The only tryptophan in this bacterial shikimate kinase sits on a strand, at a site where arginines and aspartates mingle with nonpolar side chains. The binder is a 71-residue miniprotein.

Target sequence: MERSIALTGFMTAGKSSIGPQLAMRLGLAFTDLDEMLVQDEAASIGELFERYGEAGFRERESGLLRAVLDGPVCVLSTGGGIIHSEDNRRRLARASTVVWLDLRFETVRVRLREAGGGTRPLIRQLGPEGLRDLHYRRRPLYASCADLRIDADRAAPGRLARHIAAHLQRDASL

Starting binder: LPIDRIRKFETDDGIRGFLDQDEDGNLRIYVLDGDKQEKFIIPAEEAKKLDEEEVEKLMEKILEVAKRRRQ

Computed backbone of the complex, before any changes:
């Protein structure tokens, strides 16, 4: 692979489950941007929002995105809000092959319930209707920088990773 | 398991468009101008009447309208 593979998608899309398996199949390192933020700051995502506010968090997120994309080729899992800025969207599109892991909102709702719900600051602030609205507002943003969309509702992470890897290996333009 | 290639359109000053199709066959067209976005929906019955070239021309017209309204 000549370019990094970036996984995008709303929360619960499976970026951190699919990402490592995709990286293994492509022979690339795996990088999780949220985990890097947590490690770099020695603080949870929620703590970073509390310390710096949303704007401060997004600035740090964008800085780390730039550093990863300027670095060695990898499979990169991004946070659900990575597409908040036009600069991030343009960098993803130029510097990587972007795979959008698409979900119906109903699947998001079910997965959040199964995971114990409500732990992310955004979930606590928005409530169910706000979260639905955010999901739909973000779809065009994910689409704007994506090269590929896959319906992540339809299969387990391992099967999704296998299909994505096979597709990327067949299509040299990606 | 379908994987879709995303069709992208962009004006010379950075207004971007993309399209997809929903479960019912409706064609959805999105226009992004920085953080502003608009959505246009072509019902499935009308979308079926359009070939690929016609959709591309429609997208180009929509983006040019958006560009002119920015000014």
């Amino acid at each position: 692979m000549e370019r990094s593979i970036a996984l995008t998608g709303f929360m619960t899309a499976g970026k951190s489950s699919i990402g490592p398996q995709l990286a293994m199949r492509l022979g690339l390192a795996f990088t999780d941007l949220d985990e890097m933020l947590v490690q770099d700051e020695a603080a949870s995502i929620g703590e970073l929002f509390e310390r710096y506010g949303e704007a401060g968090f997004r600035e740090r997120e964008s800085g780390l995105l730039r550093a990863v994309l300027d670095g060695p080729v990898c499979v990169l899992s991004t946070g659900g809000g990575i597409i908040h800025s036009e600069d991030n969207r343009r960098r993803l599109a130029r510097a990587s092959t972007v795979v959008w892991l698409d979900l119906r909102f109903e699947t998001v709702r079910v997965r959040l319930r199964e995971a114990g719900g409500g732990t992310r600051p955004l979930i606590r602030q928005l409530g169910p209707e706000g979260l639905r609205d955010l999901h739909y507002r973000r779809r065009p943003l994910y689409a704007s920088c994506a090269d590929l969309r896959i319906d992540a509702d339809r299969a387990a992470p391992g099967r999704l990773a296998r299909h994505i890897a096979a597709h990327l290996q067949r299509d040299a333009s990606l | 398991l379908p994987i879709d290639r995303i069709r992208k359109f962009e004006t010379d000053d950075g207004i971007r468009g993309f399209l997809d199709q929903d479960e019912d066959g409706n064609l959805r067209i999105y226009v992004l101008d920085g953080d502003k976005q608009e959505k246009f929906i072509i019902p499935a019955e009308e979308a079926k009447k359009l070939d690929e070239e016609e959709v591309e021309k429609l997208m180009e017209k929509i983006l040019e309208v958006a560009k002119r309204r920015r000014q």

That tryptophan is the target's W100. Every structure and outcome here is computed, and none has been checked by experiment. Each mutant is compared with the parent, the best design up to that point. The starting binder has no reliable predicted placement on the target.

## D4N

Honestly, the D4N mutant looks like a large improvement in predicted binding. The binder now settles into place, and N4, in its N-terminal loop, makes a backbone-to-backbone hydrogen bond with the target's R149. Aspartate has the same backbone, so this bond alone does not explain the gain. Removing a negative charge may help the loop approach a stretch of target that carries D147 and D151. This mutant becomes the parent.

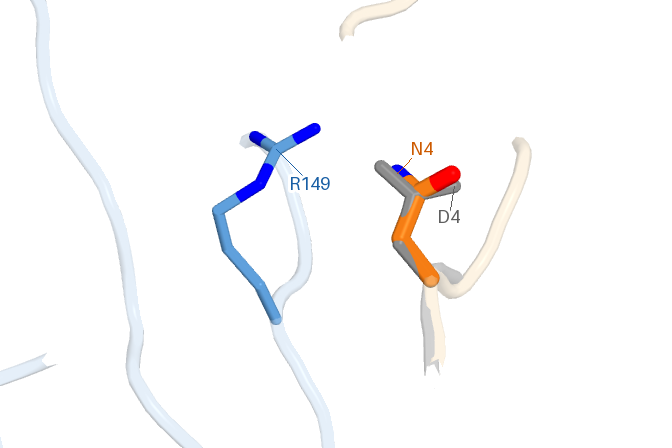
D4N beside the target's R149, with the old side chain in gray, the new one in orange and target residues in blue. In every panel, a dashed line is a polar contact in that particular model; the text counts only contacts that most of the models share.

## L32V

Against the target, the L32V form is predicted to perform far worse than the parent. L32, on the binder's third strand, rests against the target's L141. With valine, the binder has no dependable placement at all. Valine is also nonpolar but is shorter, so it probably cannot reach this partner.

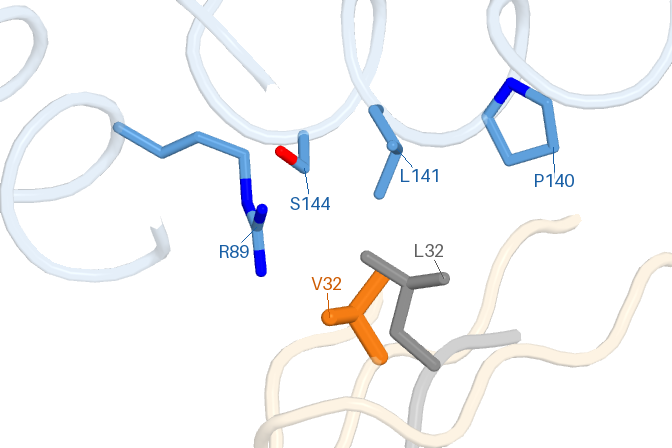
L32V with the target's R89, P140, L141 and S144.

## F18Q

Judged against the parent, the F18Q variant's modelled hold on the target is much looser. F18, on the binder's second strand, lies over the target's A143 and S144, and glutamine leaves the whole placement uncertain. A flexible polar amide may be a poor cover for this patch. The parent keeps F18.

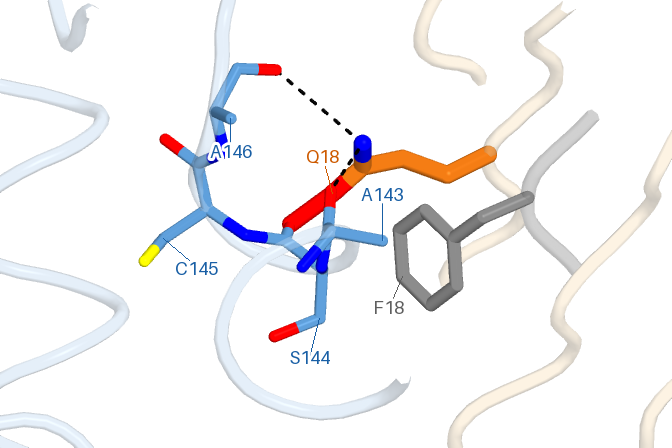
F18Q with the target's A143, S144, C145 and A146.

## E23Q and Y30M

In our computational screen, E23Q with Y30M is predicted to weaken binding. In a binder loop, E23 forms a salt bridge with the target's R149 but sits near the like-charged D151. Glutamine gives up the bridge, hydrogen-bonds to D151 and touches R154. On the third strand, methionine keeps Y30's packing on the target's P140 and A143 but loses its hydrogen bond and packing with R139. Either lost arginine contact could be responsible, and neither substitution is kept.

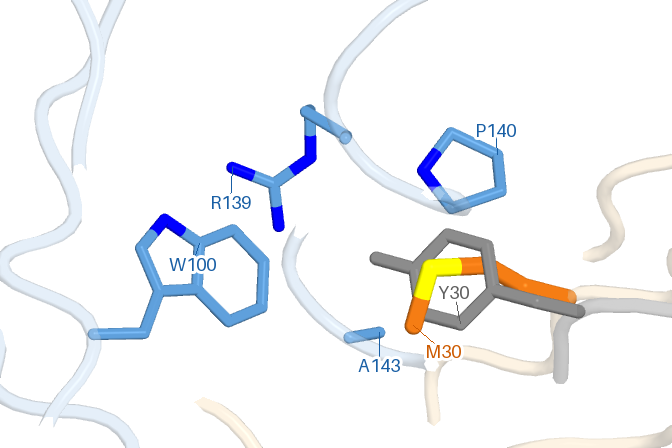
Y30M with the target's W100, R139, P140 and A143.

## I3M

Once I3M is introduced, the binder is expected to bind more weakly. I3, in the N-terminal loop, nestles among the target's L148, I150, H163, I164 and H167. Methionine touches the same residues, so its contacts give no clear explanation, though the binder's Y30 stops packing on the target's R139. Branched isoleucine may simply fill this pocket more snugly than a flexible chain does.

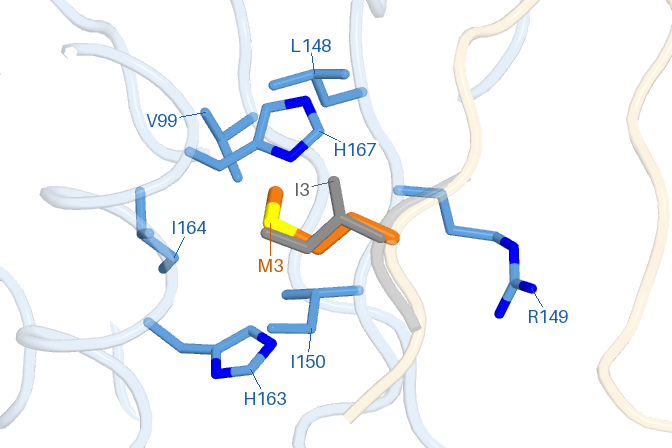
I3M among the target's L148, I150, H163, I164 and H167.

## Y30E and K39Y

The Y30E and K39Y mutant looks like a step backward in predicted binding. The binder's E30 gains a salt bridge with the target's R139 but leaves P140. On the fourth strand, tyrosine trades K39's packing on the target's Y136 and P140 for contact with R139. The binder's L32 also loses the target's L141, and its Q37 loses a hydrogen bond to the backbone of R137. The new bridge apparently cannot pay for all this, although the blame cannot be divided between the substitutions.

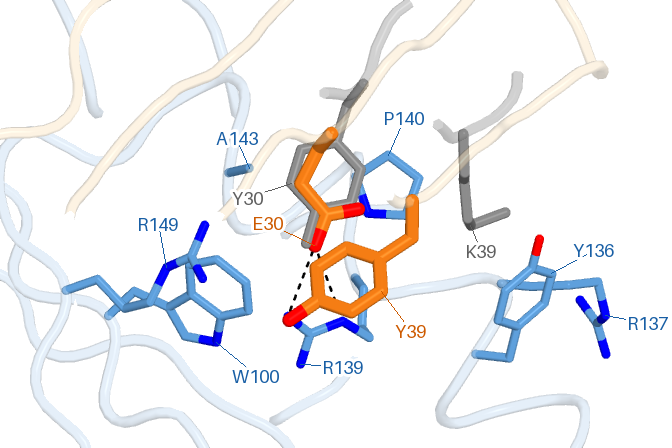
Y30E and K39Y with the target's Y136, R137, R139, P140 and A143.

## D20Y

Against the target, the D20Y form is predicted to perform far better than the parent. D20, on the binder's second strand, forms a salt bridge with the target's R149. Tyrosine gives that up but still packs on R149, reaches W100 and hydrogen-bonds to R139. The binder's N4 also gains a further hydrogen bond to R149. An aromatic ring can lie against both tryptophan and arginine while its hydroxyl finds a polar partner, which plausibly outweighs the lost charge pair. This mutant is the new parent.

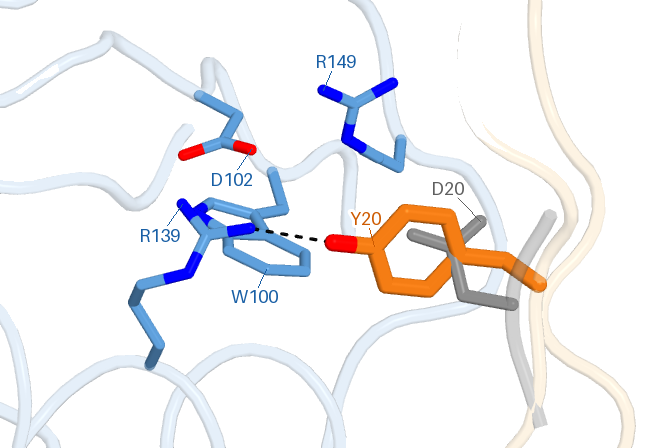
D20Y with the target's W100, D102, R139 and R149.

## Y30L and Q37I

Judged against the parent, the variant with Y30L and Q37I has a far looser predicted hold. The binder's L30 keeps the target's P140 but loses A143 and the hydrogen bond to R139. On the fourth strand, Q37 packs on the target's P140 and hydrogen-bonds to the backbone of R137, whereas isoleucine only grazes P140 and L141. Neither new side chain can hydrogen-bond, so together they probably leave this helix less well secured. Both are dropped.

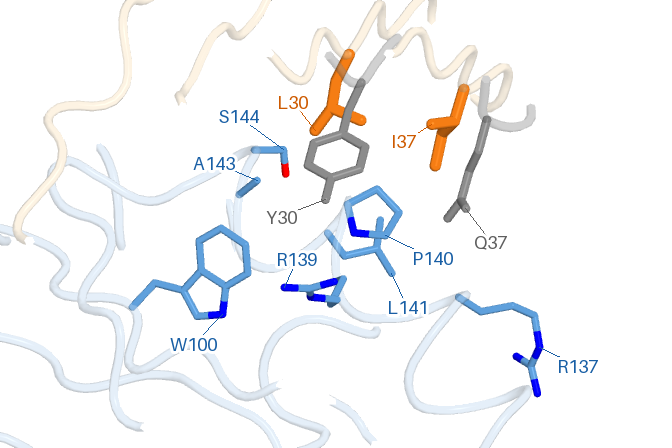
Y30L and Q37I with the target's R137, R139, P140, L141 and A143.

## P2Y and Y20K

In our computational screen, P2Y with Y20K is predicted to weaken binding sharply. No convincing placement remains. The binder's P2, in the N-terminal loop, only brushes the target in the parent, while Y20 engages the target's W100, R139 and R149. Removing the ring and putting a positive charge between arginines is the likelier cause, but this pair does not isolate it.

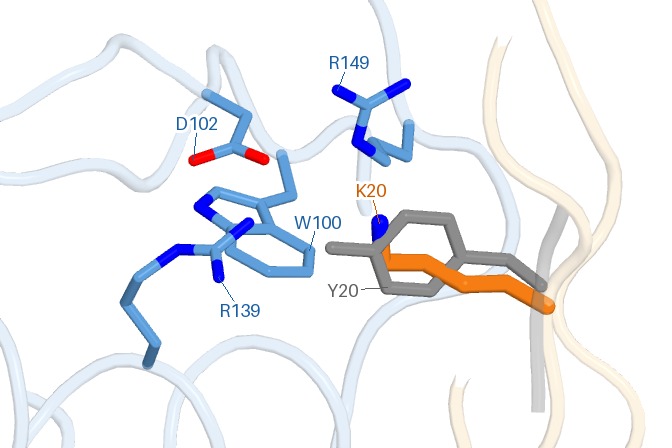
Y20K with the target's W100, D102, R139 and R149.

## I6V

Once I6V is introduced, the binder becomes a weaker one in the prediction. Both side chains, in the N-terminal loop, pack on the target's A146 and D147, and the backbone hydrogen bond with D147 survives. The binder's L1 loses a backbone hydrogen bond to the target's H163, but the local contacts do not account for the decline. The parent is unchanged.

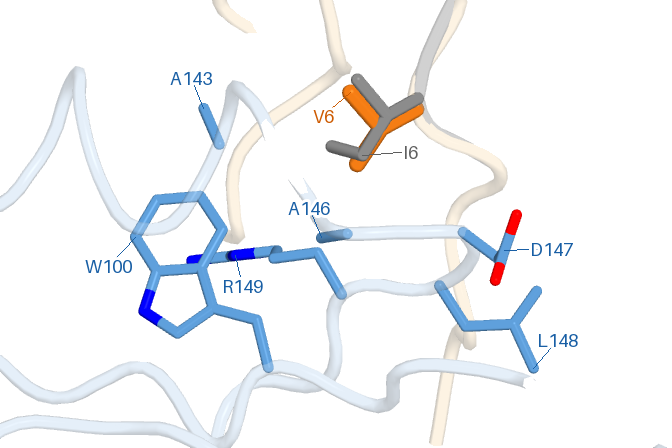
I6V with the target's A143, A146, D147 and L148.

## F18W

Honestly, the F18W mutant looks like a large step backward in modelled binding. Tryptophan keeps the packing on the target's A143 and S144 and hydrogen-bonds to the S144 backbone, a bond the binder's R16 loses. Salt bridges also appear, from the binder's K8 and R16 to the target's D147 and E86 respectively. Added contacts need not mean a better fit: the larger ring may crowd the helix.

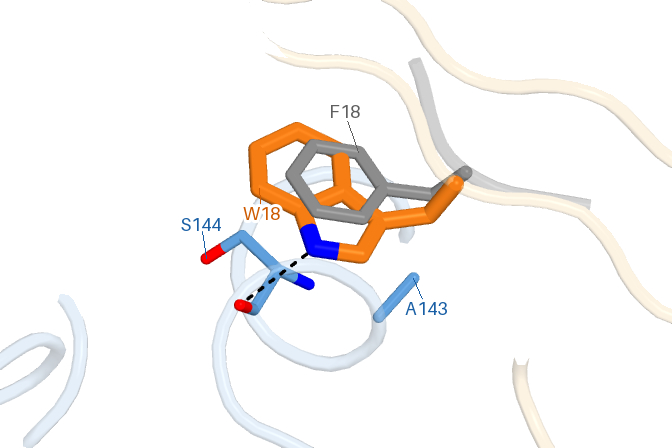
F18W with the target's A143 and S144.

## R5K

Against the target, the R5K form is predicted to perform on a par with the parent. Either side chain extends from the binder's N-terminal loop to form a salt bridge with the target's D171. A positive charge on a long arm seems sufficient here. With no gain, R5 stays.

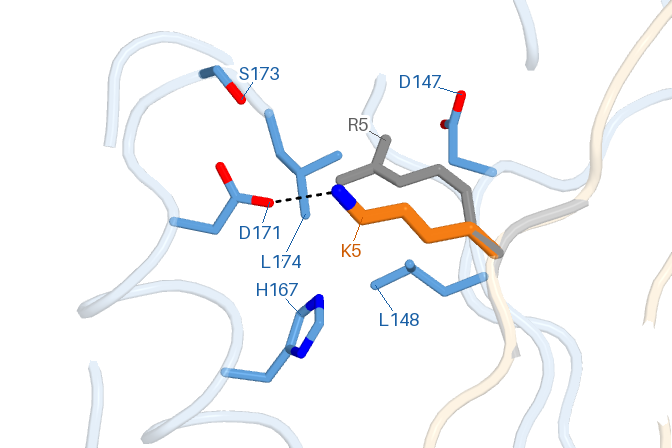
R5K with the target's H167, D171, S173 and L174.

## I6V and F18A

Judged against the parent, the variant with I6V and F18A has a firmer predicted hold. The binder's V6 keeps the contacts of I6 and adds the target's L148, while A18 touches A143 but no longer S144. The binder's K8 now packs on the target's S144 and C145, and R5 hydrogen-bonds to S173.

Since I6V alone does worse on the same parent, the gain seems to need F18A, either by itself or in partnership with valine. A small nonpolar residue may let the sheet settle closer, which would also fit the poor results with glutamine and tryptophan. Both substitutions pass into the new parent.

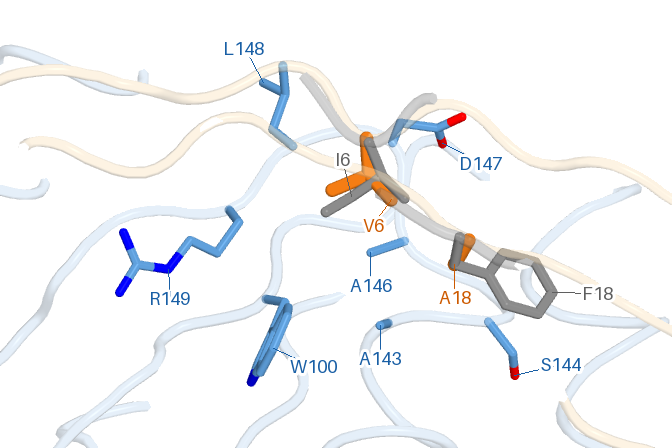
I6V and F18A with the target's A143, S144, A146, D147 and L148.

## E56D

In our computational screen, E56D is predicted to leave binding essentially unchanged. The position lies on the binder's second helix, and neither side chain makes lasting contact with the target. Shortening it while keeping its charge has little to disturb, and E56 is retained.

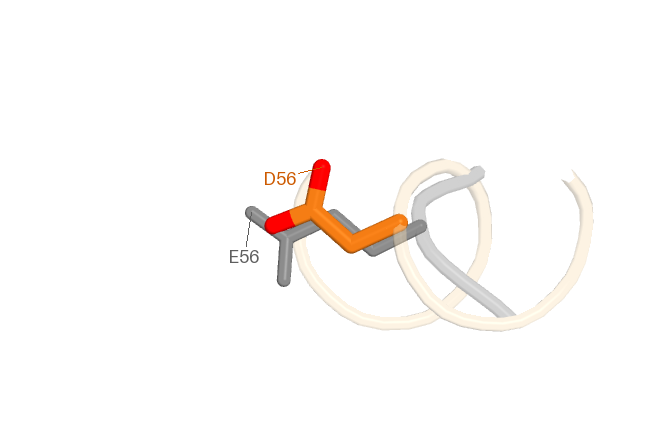
E56D, with no target residue near enough to be drawn.

## I3V and R28E

Once I3V and R28E are introduced, the binder is expected to grip less tightly. Valine keeps the target's L148, I150 and H167 but no longer reaches H163 or I164. On the binder's third strand, R28 has no regular partner, while glutamate forms a salt bridge with the target's R139. Meanwhile, the binder's K39 leaves the target's Y136 and P140 and sits near the like-charged R139. An underfilled pocket or the displaced lysine could each explain the loss, and the parent stands.

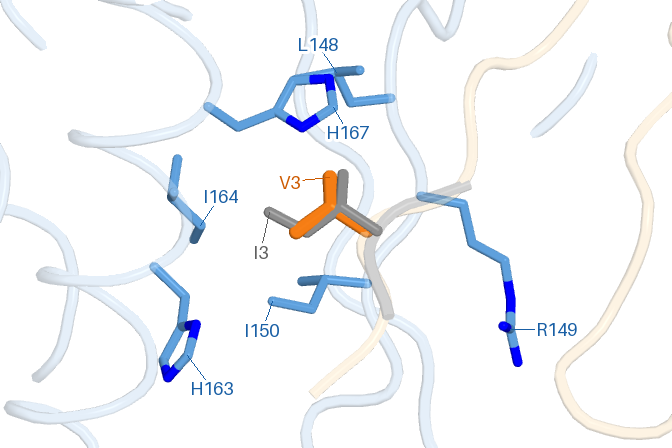
I3V among the target's L148, I150, H163, I164 and H167.

## R16Q

The R16Q mutant looks like a wash for predicted binding. R16, on the binder's second strand, packs against the target's R90 despite their shared positive charge. Glutamine only skims the target's E86, R89 and R90. Relief from repulsion may offset the lost packing, and R16 stays.

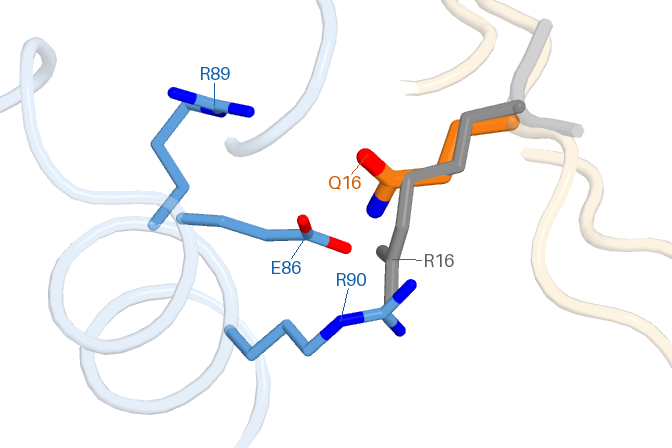
R16Q with the target's E86, R89 and R90.

## P2K

Against the target, the P2K form is expected to do about as well as the parent. The binder's proline makes only glancing contact with the target's R149 and I150. Lysine does the same and brushes D151 without forming a salt bridge. The side chain appears to contribute little, and the substitution is not kept.

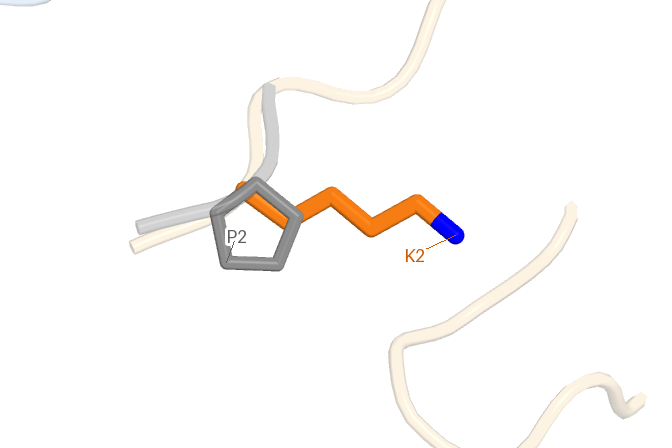
P2K, with no target residue close enough to appear.

## R16Q and E23D

Judged against the parent, the variant with R16Q and E23D has a predicted hold that is neither firmer nor looser. The binder's Q16 again only skims the target. D23, like E23, forms a salt bridge with the target's R149 while lying near D151, so either acid seems to serve. Neither substitution is carried forward.

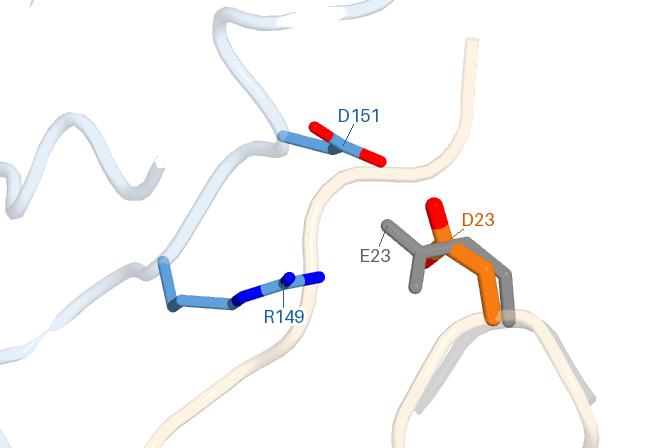
E23D with the target's R149 and D151.

## What the target wants

The best design overall carries D4N, I6V, F18A and D20Y. It has a well-defined modelled interface and is predicted to bind far better than the start.

Final binder: LPINRVRKFETDDGIRGALYQDEDGNLRIYVLDGDKQEKFIIPAEEAKKLDEEEVEKLMEKILEVAKRRRQ

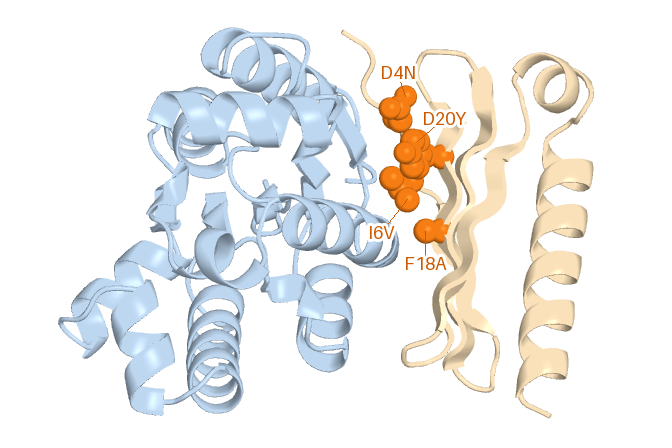
The final complex, with the target in pale blue, the binder in pale orange and the side chains that differ from the start as orange spheres.

The predictions favor an N-terminal loop that runs along the target's D147 to R149, held by backbone hydrogen bonds from binder positions 4 and 6. They prefer neutral asparagine to aspartate at 4, and isoleucine at 3 for the pocket lined by the target's L148, I150, H163, I164 and H167. Either arginine or lysine at 5 can meet the target's D171.

On the binder's sheet, they favor tyrosine at 20, against the target's W100, R139 and R149, and alanine at 18 when paired with valine at 6. The target's helix from Y136 to A143 appears best served by the binder's L32 together with Y30, Q37 and K39, which combine packing with hydrogen bonds, though those three are only ever changed alongside another residue. Either acid works at binder position 23, while 2, 16 and 56 tolerate the conservative or polar changes tried on their own.

The predictions argue against glutamine or tryptophan at 18, methionine at 3, a shorter side chain at 32, valine at 6 while F18 remains and, less certainly, lysine at 20. They also discourage giving up close packing to gain a salt bridge.